A helical surface that mixes exposed hydrocarbon with amides and charges poses a double problem: a binder must cover the greasy side chains without leaving their polar neighbours buried and unpaired. The target here, an ANR family transcriptional regulator from Vibrio, presents such a surface to an antibody Fv. All structures and binding effects described here come from prediction, not measurement.

Target: MNSRKKTYLELAQKAVREERRRDWLEAANFWLGASQNAYGINLEWSKVRFDFCCIRYGIRPSTFSTHYFQEKGIRSPFTRF

Starting design: VH: QVQLVQSGAEVKKPGSSVKVSCKASGGTFSNVLVSWVRQAPGQGLEWMGWIITNFGKVNYAQKFQGRVIITADESSNTAYMELNSLKSEDTAVYYCAKRKVYNSNDDSYSFGNGLYIWGQGTMVTVSS VL: DIVLTQTPLSLPVSLGDQASISCRSSQSSLSSDGSTSLHWYLQKPGQSPKLLIYKVSNRASGVPDRFSGSGSGTDFTLKISRVEAEDLGVYFCSQVNELLGYTFGAGTKLELK

Backbone model:
Amino acid sequence: MNSRKKTYLELAQKAVREERRRDWLEAANFWLGASQNAYGINLEWSKVRFDFCCIRYGIRPSTFSTHYFQEKGIRSPFTRF
Amino acid sequence: QVQLVQSGAEVKKPGSSVKVSCKASGGTFSNVLVSWVRQAPGQGLEWMGWIITNFGKVNYAQKFQGRVIITADESSNTAYMELNSLKSEDTAVYYCAKRKVYNSNDDSYSFGNGLYIWGQGTMVTVSS
Amino acid sequence: DIVLTQTPLSLPVSLGDQASISCRSSQSSLSSDGSTSLHWYLQKPGQSPKLLIYKVSNRASGVPDRFSGSGSGTDFTLKISRVEAEDLGVYFCSQVNELLGYTFGAGTKLELK
Repeated sequence: MNSRKKTYLELAQKAVREERRRDWLEAANFWLGASQNAYGINLEWSKVRFDFCCIRYGIRPSTFSTHYFQEKGIRSPFTRF
Repeated sequence: QVQLVQSGAEVKKPGSSVKVSCKASGGTFSNVLVSWVRQAPGQGLEWMGWIITNFGKVNYAQKFQGRVIITADESSNTAYMELNSLKSEDTAVYYCAKRKVYNSNDDSYSFGNGLYIWGQGTMVTVSS
Repeated sequence: DIVLTQTPLSLPVSLGDQASISCRSSQSSLSSDGSTSLHWYLQKPGQSPKLLIYKVSNRASGVPDRFSGSGSGTDFTLKISRVEAEDLGVYFCSQVNELLGYTFGAGTKLELK
């Protein structure tokens, strides 16, 4: 039984549906739920889609990631030039 | 049933720092959004920031940028909020709260981004 | 920044009265689909806030049907059809902001006359 992978796919499909409806807040919620059931490439994909939905909702990338990347000593992916 | 249990009340001097803990019991603390909200005596609610645990993402309200640090320890199911350079106007009850995250088809209510579960609050008093 | 203005700030009632609380947002939803992230909380004396209504009109689990939310755009209303003693406390409206955080109204204290 691969119940975690099945749950990931269900939540990711719901997230995509909400993206198509442009309900960015609900889509982000579904991507966060999907991430709890994800590993490897699916985990990274769910994080990327969560960020995308947040940007669409109106969260500015530099504000969203600034503290984390400063603390870790790495450059935010949203500060590309 | 998930509960959030916070550390006890603290009395601090101006200029010092406080670190409040928020321990989740009865559920997972991985990949969840935890917000910190404070309430000065007789006042309303003020959002301070959030962390998504195990995600490496934090965000802070502009008012607290540079003074607040929100962290989490997933192995102990505990989030932390540290507020530095305390002033008397930082006297407040500090709450941690989390929203429900969708999980599979048995989640009949989403609660959207509503803060579903709140800790009991931690009184922080800043006085000389 | 989003500002939520609640009216009234104090609402004295008798038990059994209908109560109505207004929340006005300085701006509508940030989402292009027009979805609304407006929530209502009740804080009873000595307690933490509790989620009452989410996304304008949806009752949280265990919330009686005498509570109803409505509104769109920037104008939202919470109604209590028949006030009971356990309904007394401070009501806050809240909106998810551009940081995926929260803005709160100043609160409306529902209290006995």

Binder residues are labelled heavy or light, and all others belong to the target. Numbering is sequential along each chain and follows no antibody scheme.

At the start, CDR-H2 lies against target L32, K47 and F50, while CDR-H3 reaches target T7 and N29. The light chain meets target L25, E26, Y57 and I59. Each design edits the running best, which is initially this starting Fv.

In the heavy K57I variant, predicted recognition of the target is poorer. The CDR-H2 lysine forms a salt bridge with target D51 and rests against F64, whereas the isoleucine design has no reliably placed complex. A branched hydrocarbon may lack the reach or polarity this spot calls for.

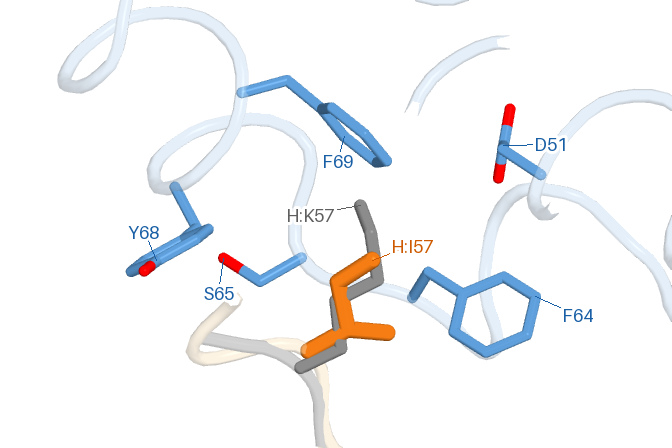
Heavy K57I near target D51 and F64, with the old side chain gray, the new one orange and target residues blue. The close-ups each come from a single predicted structure, whose polar contacts are dashed; the description keeps to bonds found in a majority of the models.

With heavy S110G, computed affinity roughly matches the running best. Neither serine nor glycine at this CDR-H3 position keeps hold of the target. Elsewhere, light L100 trades target F50 for C54 and Y57, perhaps an even exchange of nonpolar surface. The edit is not kept.

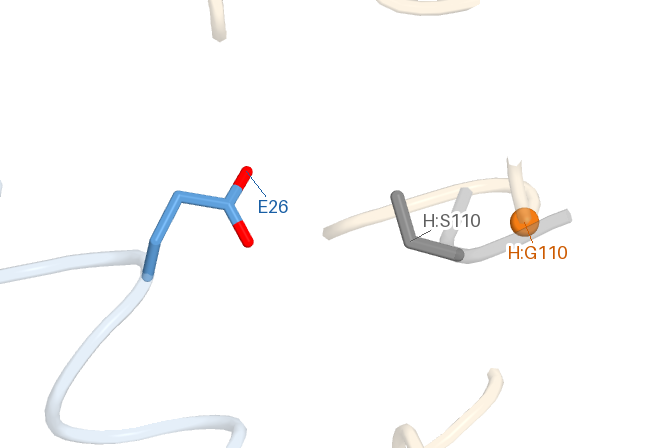
Heavy S110G with target E26.

Heavy R99Q is predicted to give a far poorer binder. The CDR-H3 arginine donates a hydrogen bond to target N29; with glutamine, the binding arrangement becomes uncertain. Glutamine can also donate, so its shorter reach or missing charge may be responsible.

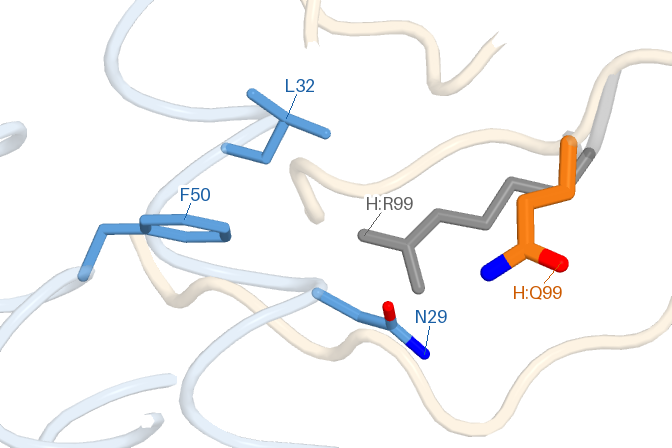
Heavy R99Q, overlaid on the earlier design's pose, with target N29, L32 and F50.

Heavy S104A appears to improve modelled binding. Serine and alanine both sit against target T7, so the contacts alone do not explain the gain. Removing a hydroxyl may lower the cost of excluding water from this part of CDR-H3. This design becomes the running best.

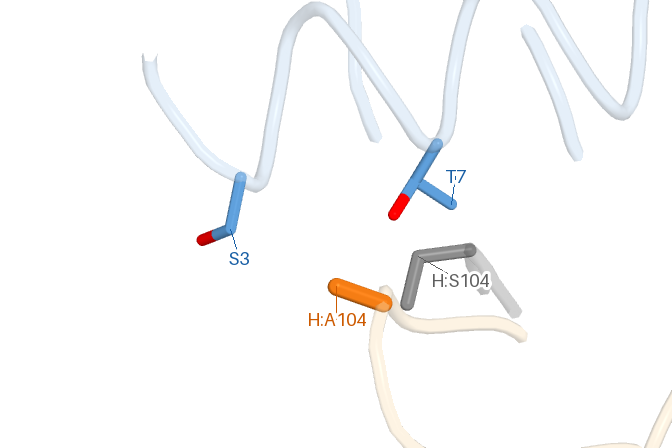
Heavy S104A beside target S3 and T7, with the earlier binder overlaid on the variant's pose.

Relative to the running best, light N97F makes the predicted interaction weaker. The CDR-L3 asparagine grazes target Y57 and I59, but phenylalanine finds no lasting partner. The Fv shifts, bringing heavy I52 against target L32, and light L99 replaces light L100 at target I59. The ring seems to rearrange the loop without supplying an anchor itself.

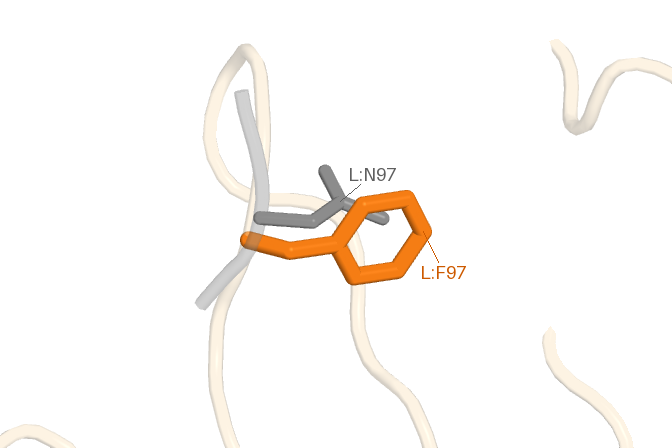
Light N97F, with no target residue near enough to draw.

In the light S31N variant, modelled recognition is poorer. Both side chains merely brush target Y57 from CDR-L1, although the Fv changes position. The contacts offer no clear cause.

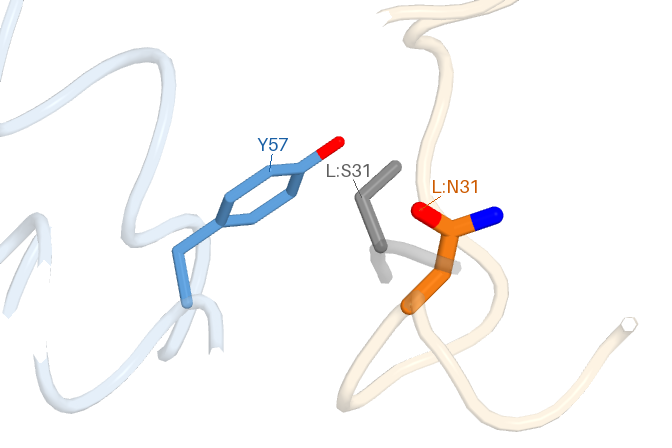
Light S31N beside target Y57.

When heavy K57I is tried alongside heavy S104A, expected affinity falls below the running best. Isoleucine preserves the contact with target F64 but cannot pair with D51. Nonpolar contact alone apparently does not replace what lysine offers.

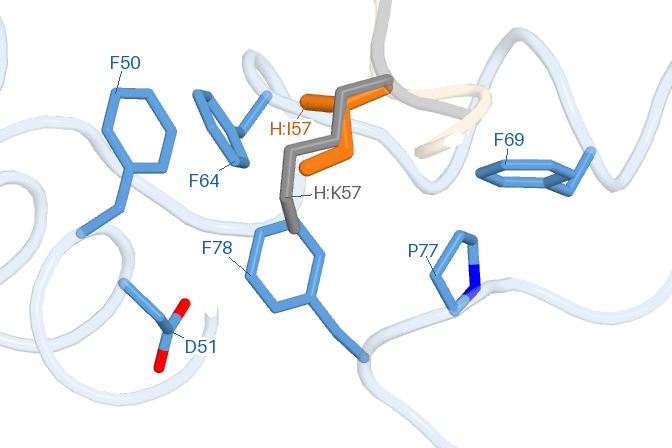
Heavy K57I among target F50, D51 and F64.

Light N97S yields a poorer predicted binder. Serine still skims target Y57 but no longer reaches I59, and light L100 also leaves that isoleucine as the complex shifts. Since both a larger and a smaller replacement fare worse, asparagine may help set the shape of CDR-L3.

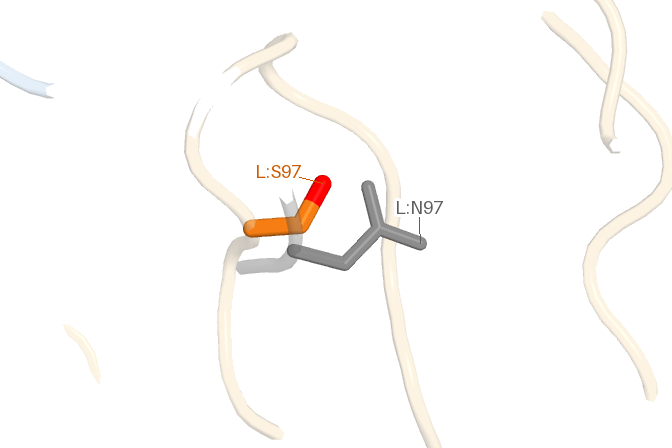
Light N97S, with the earlier binder overlaid on the variant's pose and no target residue close enough to show.

Heavy G112A appears to impair computed binding. The glycine makes glancing contact with target N29; alanine has no stable contact, and the Fv moves. An added methyl group may crowd CDR-H3 or disfavor a backbone conformation open to glycine.

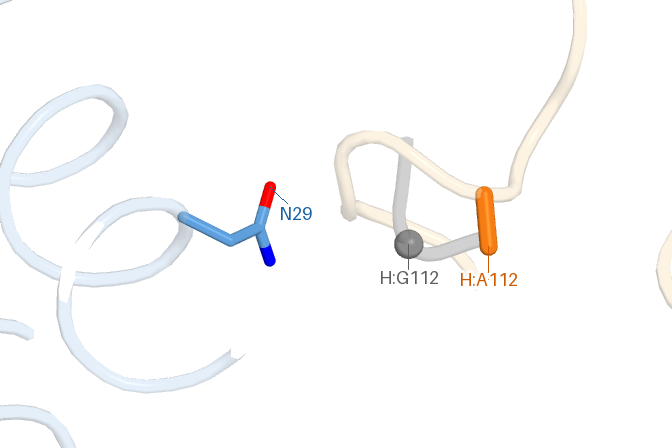
Heavy G112A near target N29.

Light A60F makes the predicted interaction far stronger than that of the running best. Neither residue at this CDR-L2 position steadily engages the target, but new contacts arise elsewhere. Heavy V101 meets target L32, light S37 hydrogen-bonds to target Y57, and light E98 lies against target R60. The benefit is presumably indirect, perhaps through the seating of the loops. This design, which retains heavy S104A, becomes the running best.

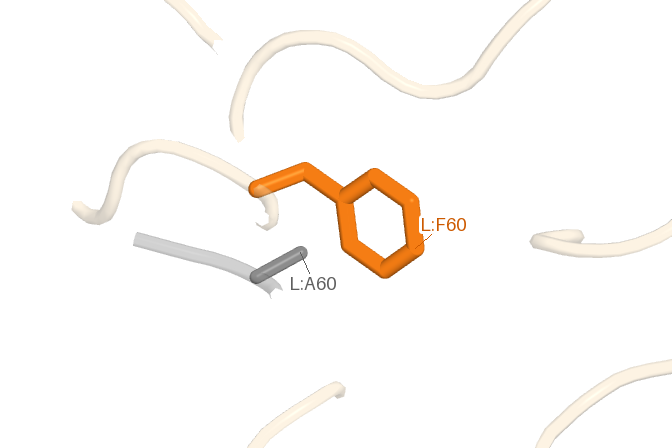
Light A60F, with no target residue within drawing range.

In the heavy Y102N variant, predicted recognition is far poorer. In the running best, this CDR-H3 tyrosine hydrogen-bonds to target E26 and N29 while lying against both and F30. With asparagine, no dependable binding geometry emerges. A small amide probably cannot span the same polar partners or cover the same surface.

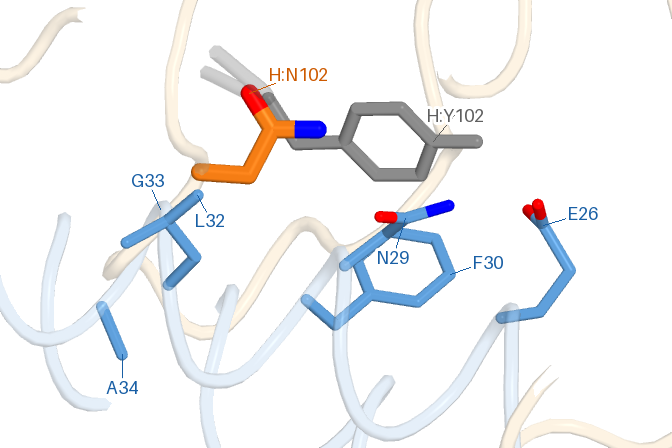
Heavy Y102N, overlaid on the earlier design's pose, with target E26, N29 and F30.

With light S37Y, computed affinity drops sharply. The CDR-L1 serine's hydrogen bond to target Y57 gives way to a tyrosine that touches L25 and bonds to E26. In the shifted complex, heavy I52 gains target L32 and light L100 gains target L25. However, heavy N113 leaves target L25, light L30 leaves target Y57, and the salt bridge from light K55 to target E26 breaks. The large ring seems to win its contacts by displacing better-suited partners.

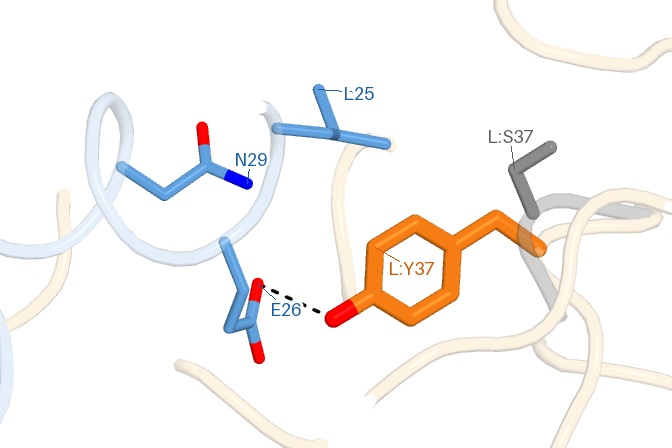
Light S37Y near target L25, E26 and N29, with the earlier binder overlaid on the variant's pose.

Heavy Y102H is expected to be a much poorer binder than the running best. Histidine keeps the hydrogen bond to target E26 and contact with N29 and F30, but loses the bond to N29. As the Fv moves, heavy N31 loses its backbone hydrogen bond to target Q36, heavy F55 leaves target L32, and light K55 parts from target E26. Together with the asparagine result, this suggests that tyrosine's full length and hydroxyl matter beyond aromaticity alone.

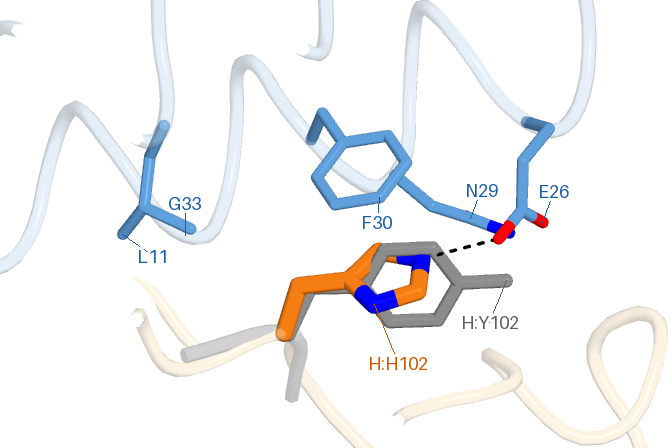
Heavy Y102H with target E26, N29 and F30.

Heavy K57I, now in the presence of light A60F, appears to impair modelled binding severely. Lysine rests on target F64, whereas isoleucine meets F50 in a shifted complex. Hydrogen bonds vanish between heavy N113 and target N29, light S37 and target Y57, and the backbones of light E98 and target R60. Here lysine has no salt bridge to lose, so its value across these backgrounds may lie more in positioning the Fv than in that ion pair.

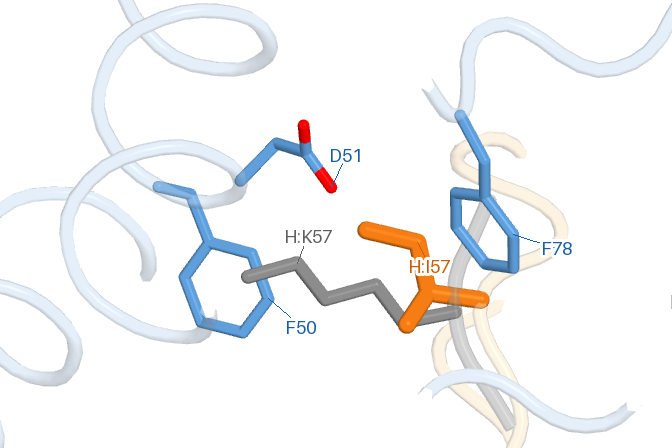
Heavy K57I near target F50, D51 and F78, with the earlier binder overlaid on the variant's pose.

Relative to the running best, heavy F55P makes the predicted interaction far weaker. The CDR-H2 phenylalanine nestles among target L32, S35, K47 and F50, while the proline design cannot be placed with confidence. Proline removes a broad nonpolar face and restricts the backbone, and either change could contribute.

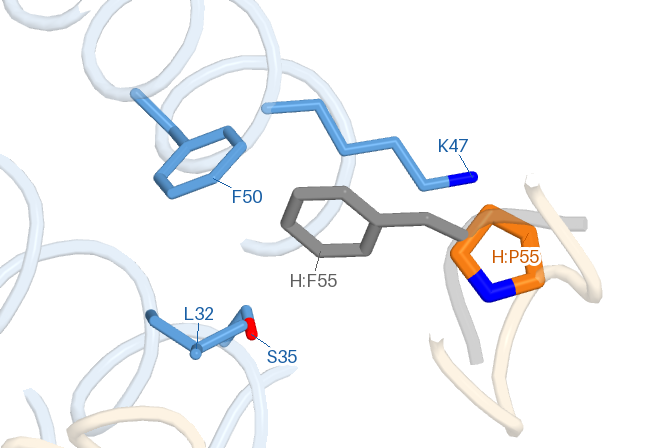
Heavy F55P, overlaid on the earlier design's pose, with target L32, S35, K47 and F50.

In the heavy N113A variant, computed recognition is much poorer. The CDR-H3 asparagine leans on target L25 and hydrogen-bonds to N29; alanine does neither. Light L30 and light S37 also release target Y57, and light E98 loses its backbone bond to target R60. The amide may therefore help align both chains on the site.

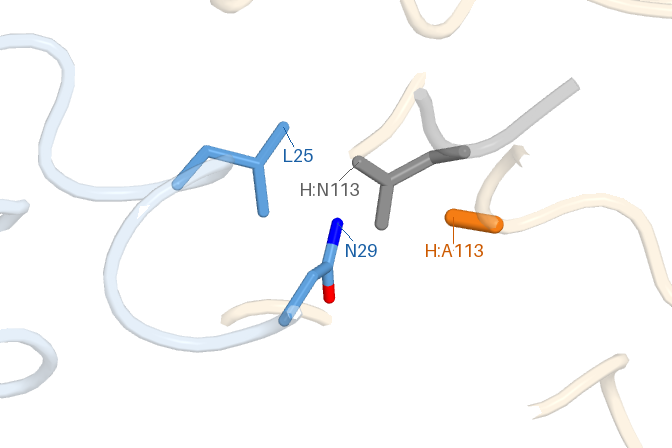
Heavy N113A beside target L25 and N29.

With light S29P, expected affinity falls far below the running best. Neither residue has a persistent target contact, yet the Fv shifts. Light L30 leaves target Y57, and heavy Y102 and heavy N113 lose their hydrogen bonds to target N29. Proline plausibly reshapes CDR-L1, with effects that carry across the interface.

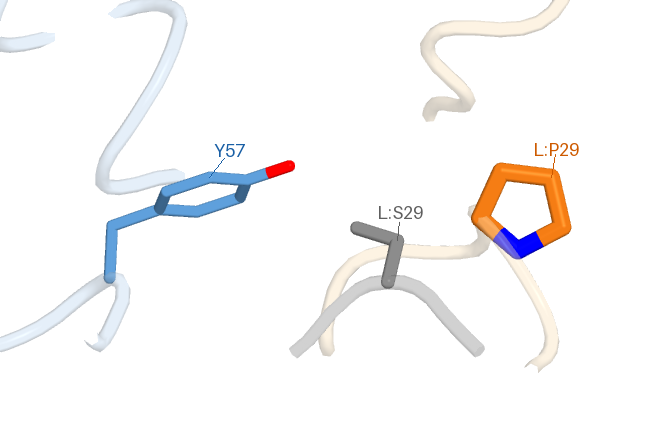
Light S29P with target Y57.

Heavy F55G is predicted to give a far poorer binder. Glycine has no side chain to fill the space among target L32, S35, K47 and F50, and no well-defined complex results. Because flexible glycine and rigid proline fare alike, the missing ring is the simplest shared explanation.

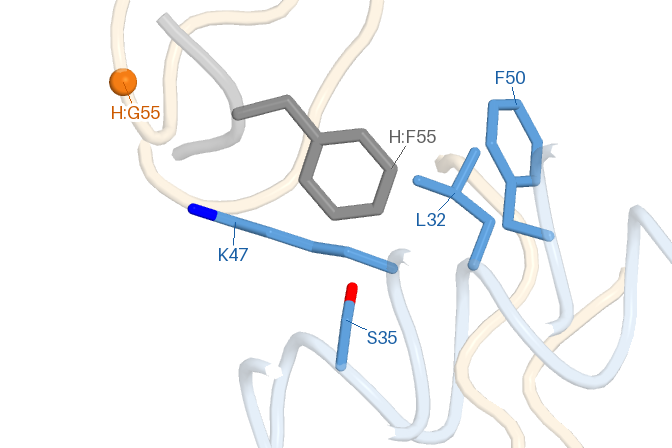
Heavy F55G, overlaid on the earlier design's pose, with target L32, S35, K47 and F50.

The best design overall carries heavy S104A and light A60F. It is predicted to bind far better than the start, with moderate confidence in its modelled interface.

Final design: VH: QVQLVQSGAEVKKPGSSVKVSCKASGGTFSNVLVSWVRQAPGQGLEWMGWIITNFGKVNYAQKFQGRVIITADESSNTAYMELNSLKSEDTAVYYCAKRKVYNANDDSYSFGNGLYIWGQGTMVTVSS VL: DIVLTQTPLSLPVSLGDQASISCRSSQSSLSSDGSTSLHWYLQKPGQSPKLLIYKVSNRFSGVPDRFSGSGSGTDFTLKISRVEAEDLGVYFCSQVNELLGYTFGAGTKLELK

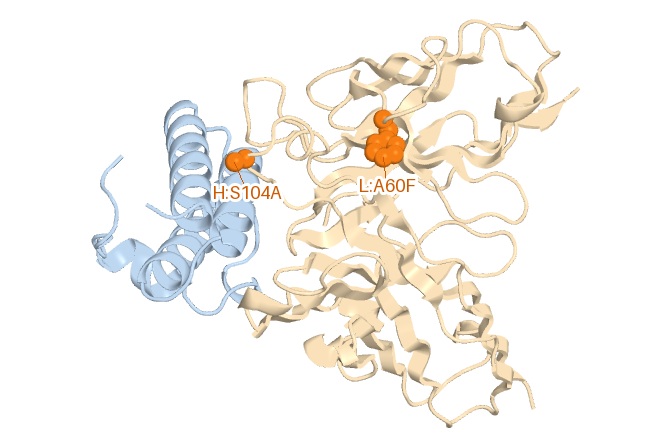
The whole final complex, with the target pale blue, the binder pale orange, and the side chains from heavy S104A and light A60F as orange spheres.

For this target, the predictions favor aromatic anchors surrounded by well-placed polar groups. Heavy F55 supplies a broad ring between target L32 and F50, and heavy Y102 combines a ring with hydrogen bonds to target E26 and N29. That same asparagine is also partnered by the long, charged heavy R99 and the amide of heavy N113. Lysine is preferred to isoleucine at heavy 57, and a small hydroxyl at light 37 suits target Y57. Alanine is favored over serine at heavy 104, facing target T7, while phenylalanine at light 60 seems to help from outside the interface.

The predictions disfavor shrinking the anchors, shortening the partners of target N29, or forcing bulk into light 37. They also favor leaving light S29, light S31, light N97 and heavy G112 as they are: these residues touch the target little or not at all, yet every replacement tried moves the Fv and weakens predicted binding.